Scientist: The target is an HxlR family transcriptional regulator from Euryarchaeota: MKNHCKDACLCPITGIIDVVAKKWSVCIVSLLGSYECMRFNEIKRELTGISPKSLSDRLRELHREGLIHKKVYAEVPLRVEYSLTEDGRCLFEALKPLMEWVTERRSTT

The starting minibinder is: SKEFIKLMKKLFKKYEKKILKEAKKFIESEDEYEKLTDSELISKFLSQLKALIPEDKDTIDDAIDAAKGLALDEFWDLFAEASQ

Structure prediction before any mutation:
């Protein structure tokens, strides 16, 4: 296990981590895992302080990486919904221990 | 953005199905344009509309001007609002 810690200090960051590590990306994935699907303004309201530009950029990046669906319904009014893909759901599950740690840390410190 | 909604409502009155169909097609292919800025994507979509409905090109040109500065998904939200 100590060798694993040393290797983790030099762990290469490749592809997907560049997207996931950006500000707000983890929050967006966590939110979409909790609410099944959401529209742009619903996401923006839940993420207090995010600019429309930042949210738009993050959603495009997550969609490009295959982590979220962007579903368009050509109805009146036009409806665009975001949800997790299967791969995005796997990421959400992988993030749960981190979110639990963060939550427990705030309640004990 | 009130001006954008007003202009788009005029277009929706005449061309609702055509505009919605084109918007769906464009949004579904946005990944193909990964190197474009939000402003360039918005302009690209509205220019495609202008090609589809040349009879109202002036209204679309005004809509292009009114959409300046919008984030991409902010633009789509206003577009959706105008469609109702």
């Amino acid at each position: 296990m100590k060798n694993h810690c040393k290797d983790a200090c030099l762990c290469p960051i490749t592809g997907i981590i560049d997207v996931v590590a950006k500000k707000w990306s983890v929050c967006i994935v966590s939110l979409l895992g909790s609410y099944e699907c959401m529209r742009f303004n619903e996401i923006k309201r839940e993420l207090t302080g995010i600019s429309p530009k930042s949210l738009s950029d993050r959603l495009r990046e997550l969609h490009r990486e295959g982590l979220i669906h962007k579903k368009v319904y050509a109805e009146v009014p036009l409806r665009v919904e975001y949800s997790l893909t299967e791969d995005g759901r796997c990421l959400f599950e992988a993030l749960k221990p981190l979110m639990e740690w963060v939550t427990e840390r705030r309640s004990t410190t | 953005s009130k001006e954008f909604i007003k202009l788009m409502k005029k277009l929706f009155k005449k061309y609702e199905k055509k505009i919605l169909k084109e918007a769906k097609k464009f949004i579904e292919s946005e990944d193909e344009y990964e190197k474009l800025t939000d402003s360039e994507l918005i302009s690209k979509f509205l220019s495609q509309l202008k090609a589809l409905i040349p009879e109202d090109k002036d209204t679309i040109d005004d809509a292009i001007d009114a959409a300046k500065g919008l984030a991409l998904d902010e633009f789509w939200d206003l577009f959706a609002e105008a469609s109702q």

Colleague: Every structure and outcome here is a prediction, with no measurement behind it.

Scientist: The first step is L20Q/K24M/L41A/L72F. Binder L20 and K24 cover target V72, A74 and L78, while binder L41 and L72 graze target R60. What's the binding verdict?

Colleague: Unfavorable: weaker predicted binding, with no reliable placement, so the start remains the baseline. Polar glutamine may suit that greasy patch poorly, but no mutation is isolated.

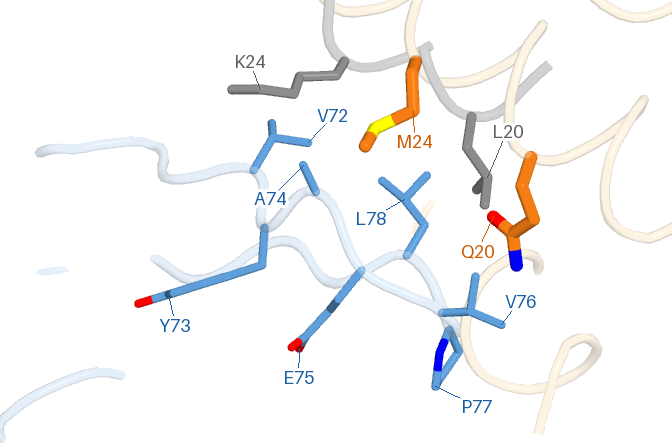
L20Q/K24M near target V72, A74 and L78, with old side chains gray, new ones orange and target residues blue. The close-ups each come from a single predicted structure, whose polar contacts are dashed; the discussion ignores those that don't recur across predictions.

Scientist: In L20R/D73Q/S83V, L20 changes along with D73, which salt-bridges target K70 and hydrogen-bonds target Y82, and S83, which bonds to target L78's backbone. Harmful or helpful?

Colleague: Harmful in the prediction, which finds no convincing complex. Glutamine lacks the salt bridge's charge and valine lacks serine's hydroxyl; either could matter.

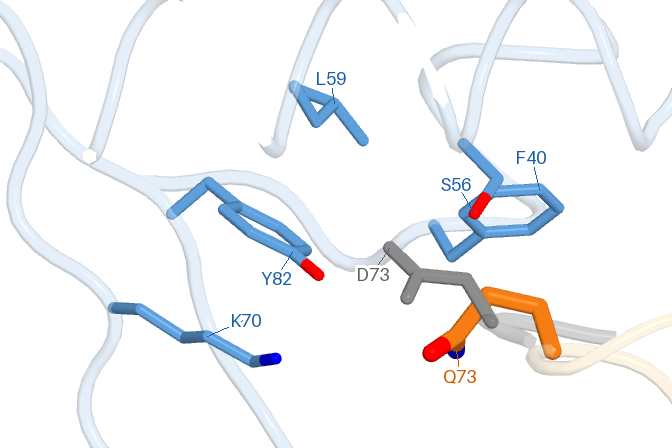
D73Q among target F40, S56, K70 and Y82.

Scientist: Binder D31, in helix 1, hydrogen-bonds target H63. Does D31I favor binding or disfavor it?

Colleague: It strongly favors predicted binding and becomes the baseline. Isoleucine rests against target H63, and binder E28 gains contact with target V72. Nonpolar packing probably suits this spot better than a carboxylate that is costly to strip of water.

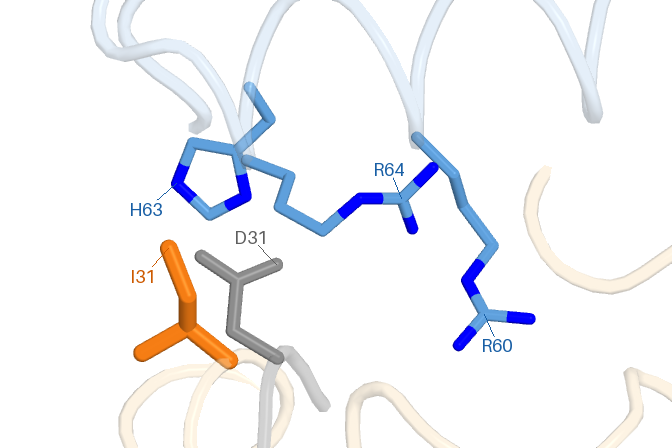
D31I beside target R60, H63 and R64.

Scientist: What's the verdict on I27A/D38S/A63M/S83T? Binder I27 lies against target K70 and V72, and binder D38 pairs with target K53 and R60 in the starting complex. Binder S83 holds target L78's backbone; binder A63 has no steady partner.

Colleague: Much weaker predicted binding, without a dependable pose. Shrinking I27 and neutralizing D38 are both plausible causes.

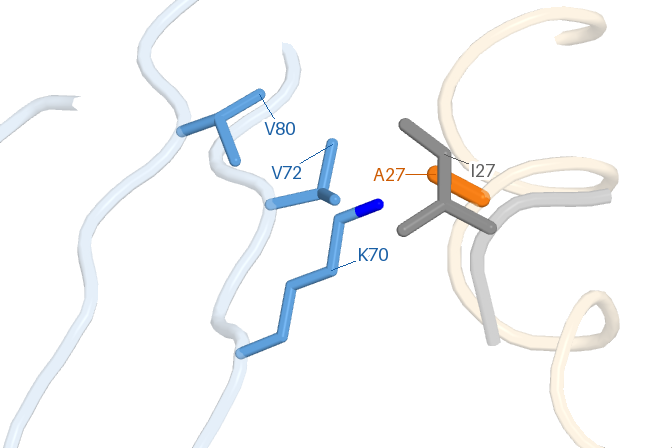
I27A near target K70, V72 and V80.

Scientist: I31V/L36Q/L72K alters the isoleucine against target H63 and leucines that form backbone hydrogen bonds with target R60 and S56. Does it help or harm?

Colleague: It harms the modelled complex badly, leaving its arrangement uncertain. Lysine might repel target R60, which binder L72 leans on, though the other mutations may contribute.

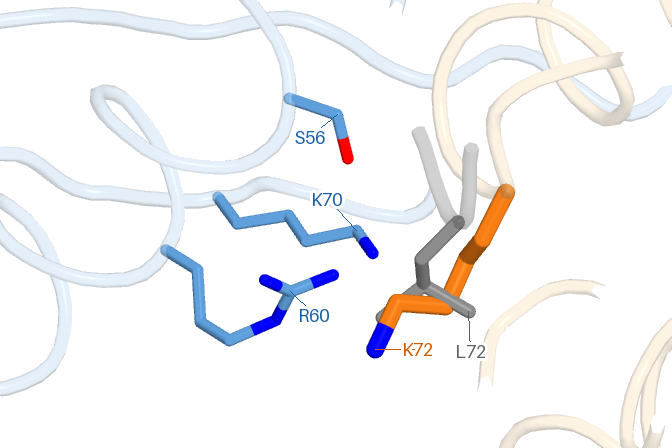
L72K near target S56, R60 and K70.

Scientist: Is binding favored by K24G/E30A/L36F? Binder K24 covers target V72 and A74, binder E30 salt-bridges target K70, and binder L36 has that backbone bond.

Colleague: Strongly disfavored, by prediction, with no settled placement. Glycine removes a packing side chain and may loosen helix 1, while alanine cannot keep the salt bridge.

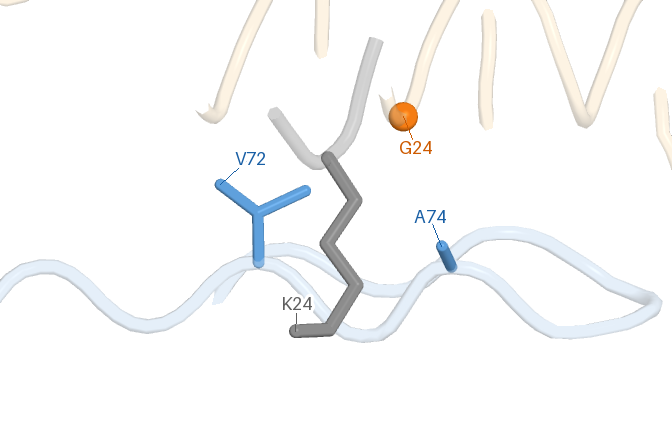
K24G beside target V72 and A74.

Scientist: Binder W76, in helix 4, only brushes target K70 and V80. What's the verdict on W76I?

Colleague: Very unfavorable: much weaker computed binding and no trustworthy pose. Those light contacts don't explain it; perhaps the large ring supports the binder's own fold.

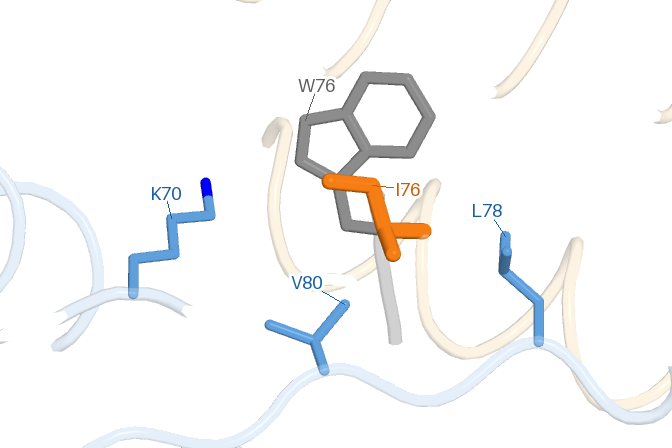
W76I near target K70, L78 and V80.

Scientist: In E16V/L20Q/E74D/Q84T, the old residues touch target V76, L78, F40 with P52, and P77, respectively. Harmful or helpful?

Colleague: Predicted to be very harmful, with no clear docking arrangement. L20Q again appears in a losing variant, suggesting that position prefers a nonpolar side chain, but again it has company.

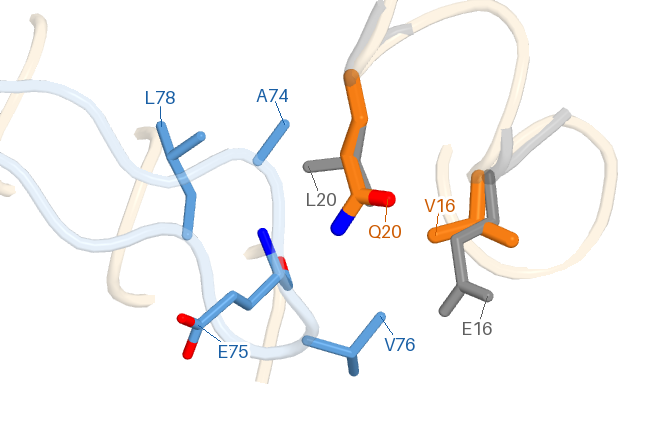
L20Q/E16V laid onto the earlier pose, near target A74, V76 and L78.

Scientist: Does I31Y/L41F/A80L favor binding? Binder I31 meets target H63, binder L41 skims target R60, and binder A80 sits against target L78.

Colleague: It heavily disfavors predicted binding, and no credible pose emerges. Every side chain grows, so crowding is a reasonable guess.

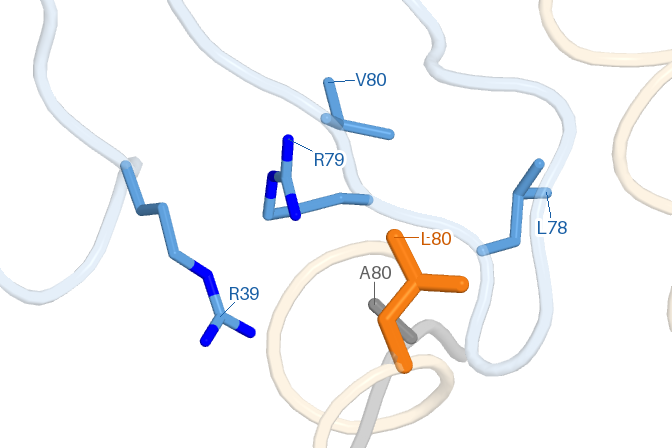
A80L near target R39, L78 and V80.

Scientist: Next is E16Q/A23I/D73E. Binder E16 touches target V76, binder A23 has no steady partner, and binder D73 engages target F40, S56, K70 and Y82. The verdict?

Colleague: Favorable: stronger predicted binding, and a new baseline. Binder E73 keeps those partners and adds target L59 and R60, plausibly through its longer reach. Binder I23 meets target L78, and binder Q16 stays on target V76. Better filling may explain the gain, though credit can't be divided. Meanwhile, binder I31 leaves target H63, and binder E34 gains a salt bridge to target R64.

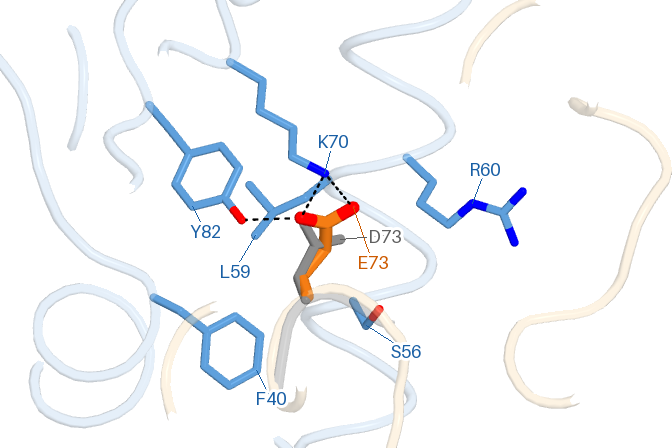
D73E among target F40, S56, L59, R60, K70 and Y82.

Scientist: Binder L72 leans on target R60 and forms a backbone hydrogen bond with target S56. Is L72F alone harmful or helpful?

Colleague: Very harmful to the computed complex, which loses any definite pose. The rigid ring probably fits poorly in leucine's space.

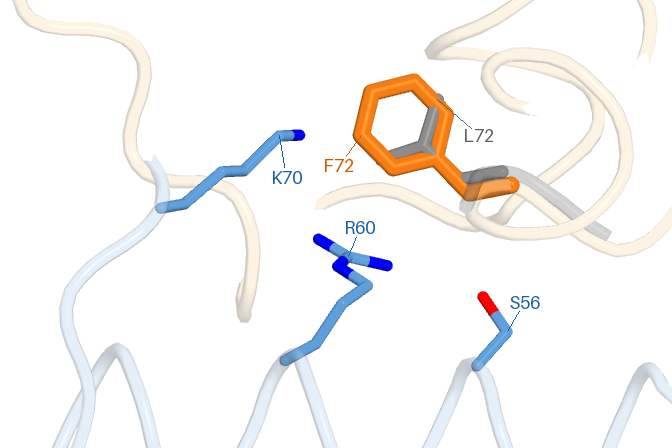
L72F laid onto the earlier pose, near target S56, R60 and K70.

Scientist: Binder A71, in a loop, lightly contacts target P52, K53 and S56. Does A71G favor binding or disfavor it?

Colleague: Neither, the prediction suggests, so the baseline stays. Glycine still grazes target K53 and S56. Binder E74 gains a backbone bond with target S56, but contacts with target R64 are among those lost, perhaps cancelling the benefit.

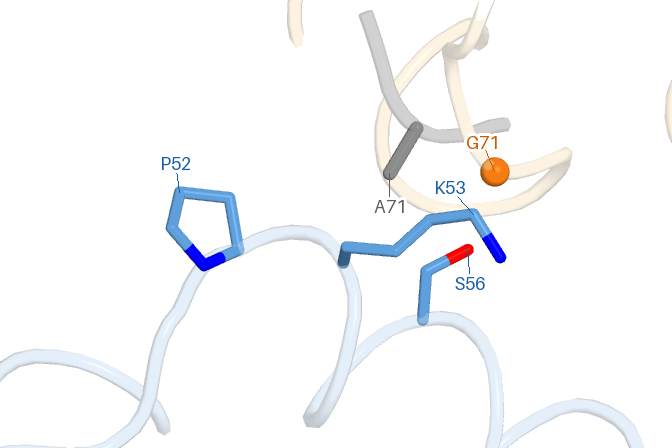
A71G beside target P52, K53 and S56.

Scientist: What about L20V/L36I/E74Q/S83T? Binder L20 spans target A74, E75 and L78; the others contact target R60, F40 with P52, and L78, respectively.

Colleague: Much weaker predicted binding. Binder V20 reaches only target A74, and binder I36 loses the backbone bond with target R60. Binder Q74 and T83 keep their partners, so the leucine replacements look the likelier causes.

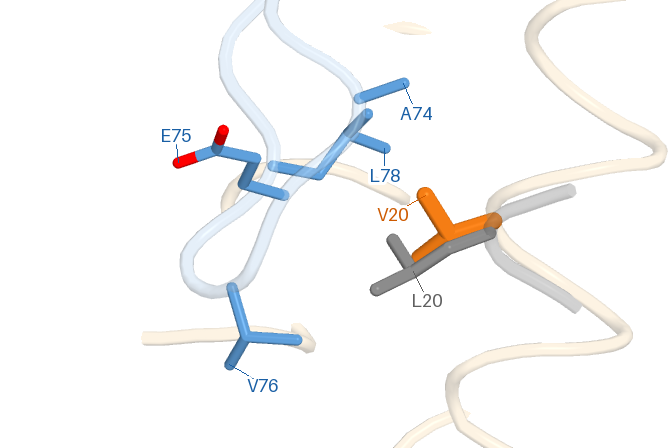
L20V near target A74, E75 and L78.

Scientist: In F12Y/Y15H/D62E/A71G, only A71 has even light contact, around target K53; the rest lack steady partners. Helpful or harmful?

Colleague: Helpful, as modelled, and it becomes the baseline. Binder Y12 just reaches target L78, while binder H15 and E62 remain without partners. Binder D38, E74 and S83 add contacts with target R60, S56 and P77, respectively. Since A71G alone is neutral, the other mutations presumably matter, but the contacts don't clearly show how.

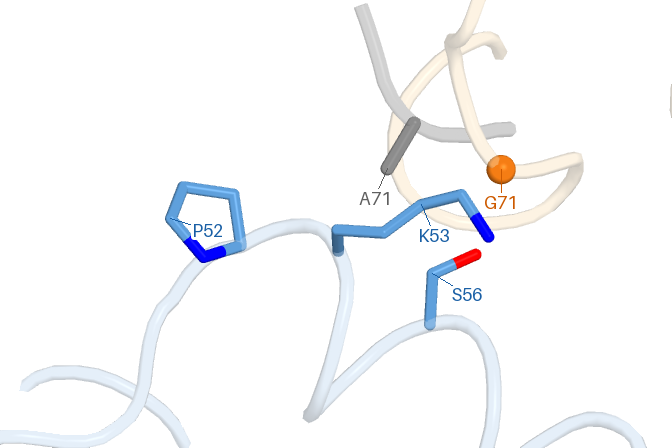
A71G near target P52, K53 and S56.

Scientist: Does K24L/L70G/E73D favor binding? Binder K24 covers target V72 and A74, binder L70 grazes target K53, and binder E73 fills the site around target K70 and Y82.

Colleague: It strongly disfavors predicted binding, and the binder docks differently. Its D73 now hydrogen-bonds target N41, while its L24 and G70 have no steady contact. Shortening the acid may weaken an anchor, although aspartate supports the starting pose, so the other mutations probably contribute.

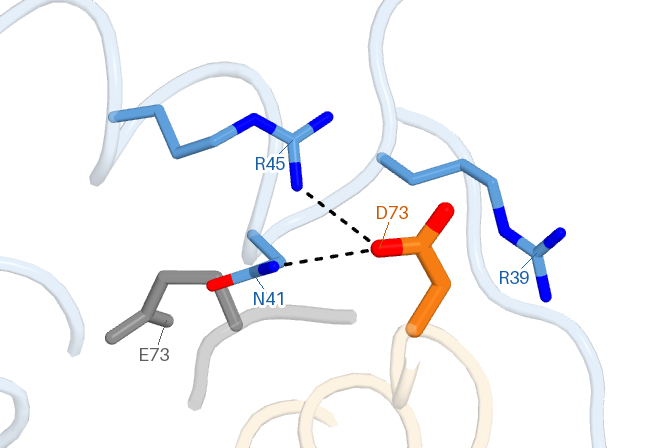
E73D with the old binder laid onto the new pose, near target R39, N41 and R45.

Scientist: Binder D38, in helix 2, salt-bridges target R60 but lies near the like-charged target D57. What's the verdict on D38Y?

Colleague: Far weaker predicted binding, with no reliable placement. Losing the salt bridge, adding bulk, or both apparently outweighs any relief from repulsion.

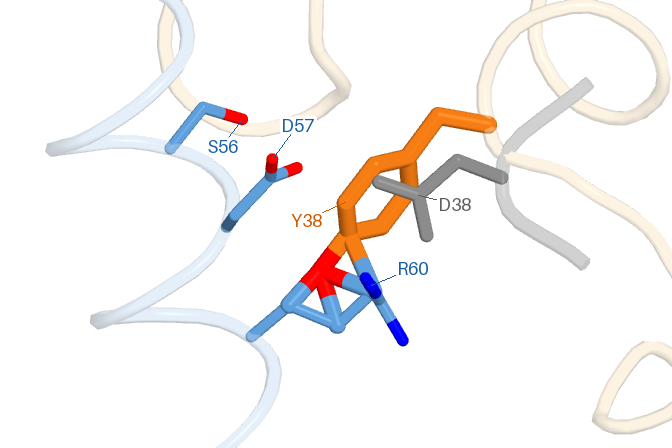
D38Y beside target S56, D57 and R60.

Scientist: K24L/E30D/D38F/E73D changes the lysine over target V72 and A74, plus the acids paired with target K70 and R60. Harmful or helpful?

Colleague: Very harmful in the prediction, with the pose unresolved. Shorter acids may reach target K70 less well, and phenylalanine cannot salt-bridge target R60.

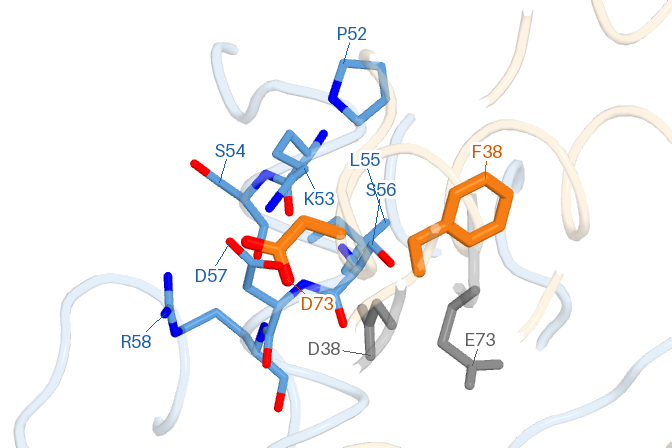
E73D/D38F laid onto the earlier pose, near target K53, S56 and D57.

Scientist: Which design is best overall?

Colleague: The one carrying D31I, E16Q/A23I/D73E and F12Y/Y15H/D62E/A71G, predicted to be far better than the start: SKEFIKLMKKLYKKHQKKILKEIKKFIESEIEYEKLTDSELISKFLSQLKALIPEDKDTIDEAIDAAKGLGLEEFWDLFAEASQ

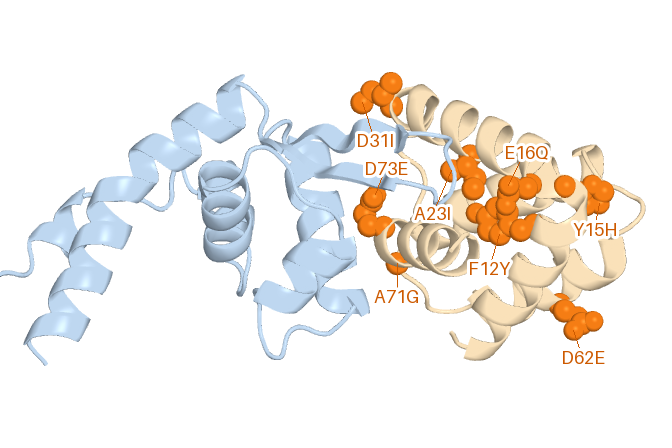
The final complex, with the target pale blue, the binder pale orange and side chains that differ from the start as orange spheres.

Scientist: What does this target want from a binder?

Colleague: The predictions favor acids facing its basic residues: binder E30 and E73 at target K70, and binder D38 at target R60. Glutamate at 73 also hydrogen-bonds target Y82 and reaches target L59.

They favor nonpolar packing across target V72, A74 and L78, supplied by binder L20, I23, I27, A80 and probably the hydrocarbon stem of K24. Backbone hydrogen bonds tie binder L72 and E74 to target S56, and binder S83 bonds to target L78's backbone. At binder position 31, isoleucine beats aspartate, although its direct contacts don't persist.

The clearest things to avoid, each isolated in the predictions, are tyrosine at binder position 38, phenylalanine at 72 and isoleucine at 76. Shrinking the helix 1 packing residues or making L20 polar also looks unfavorable, though only from combined mutations.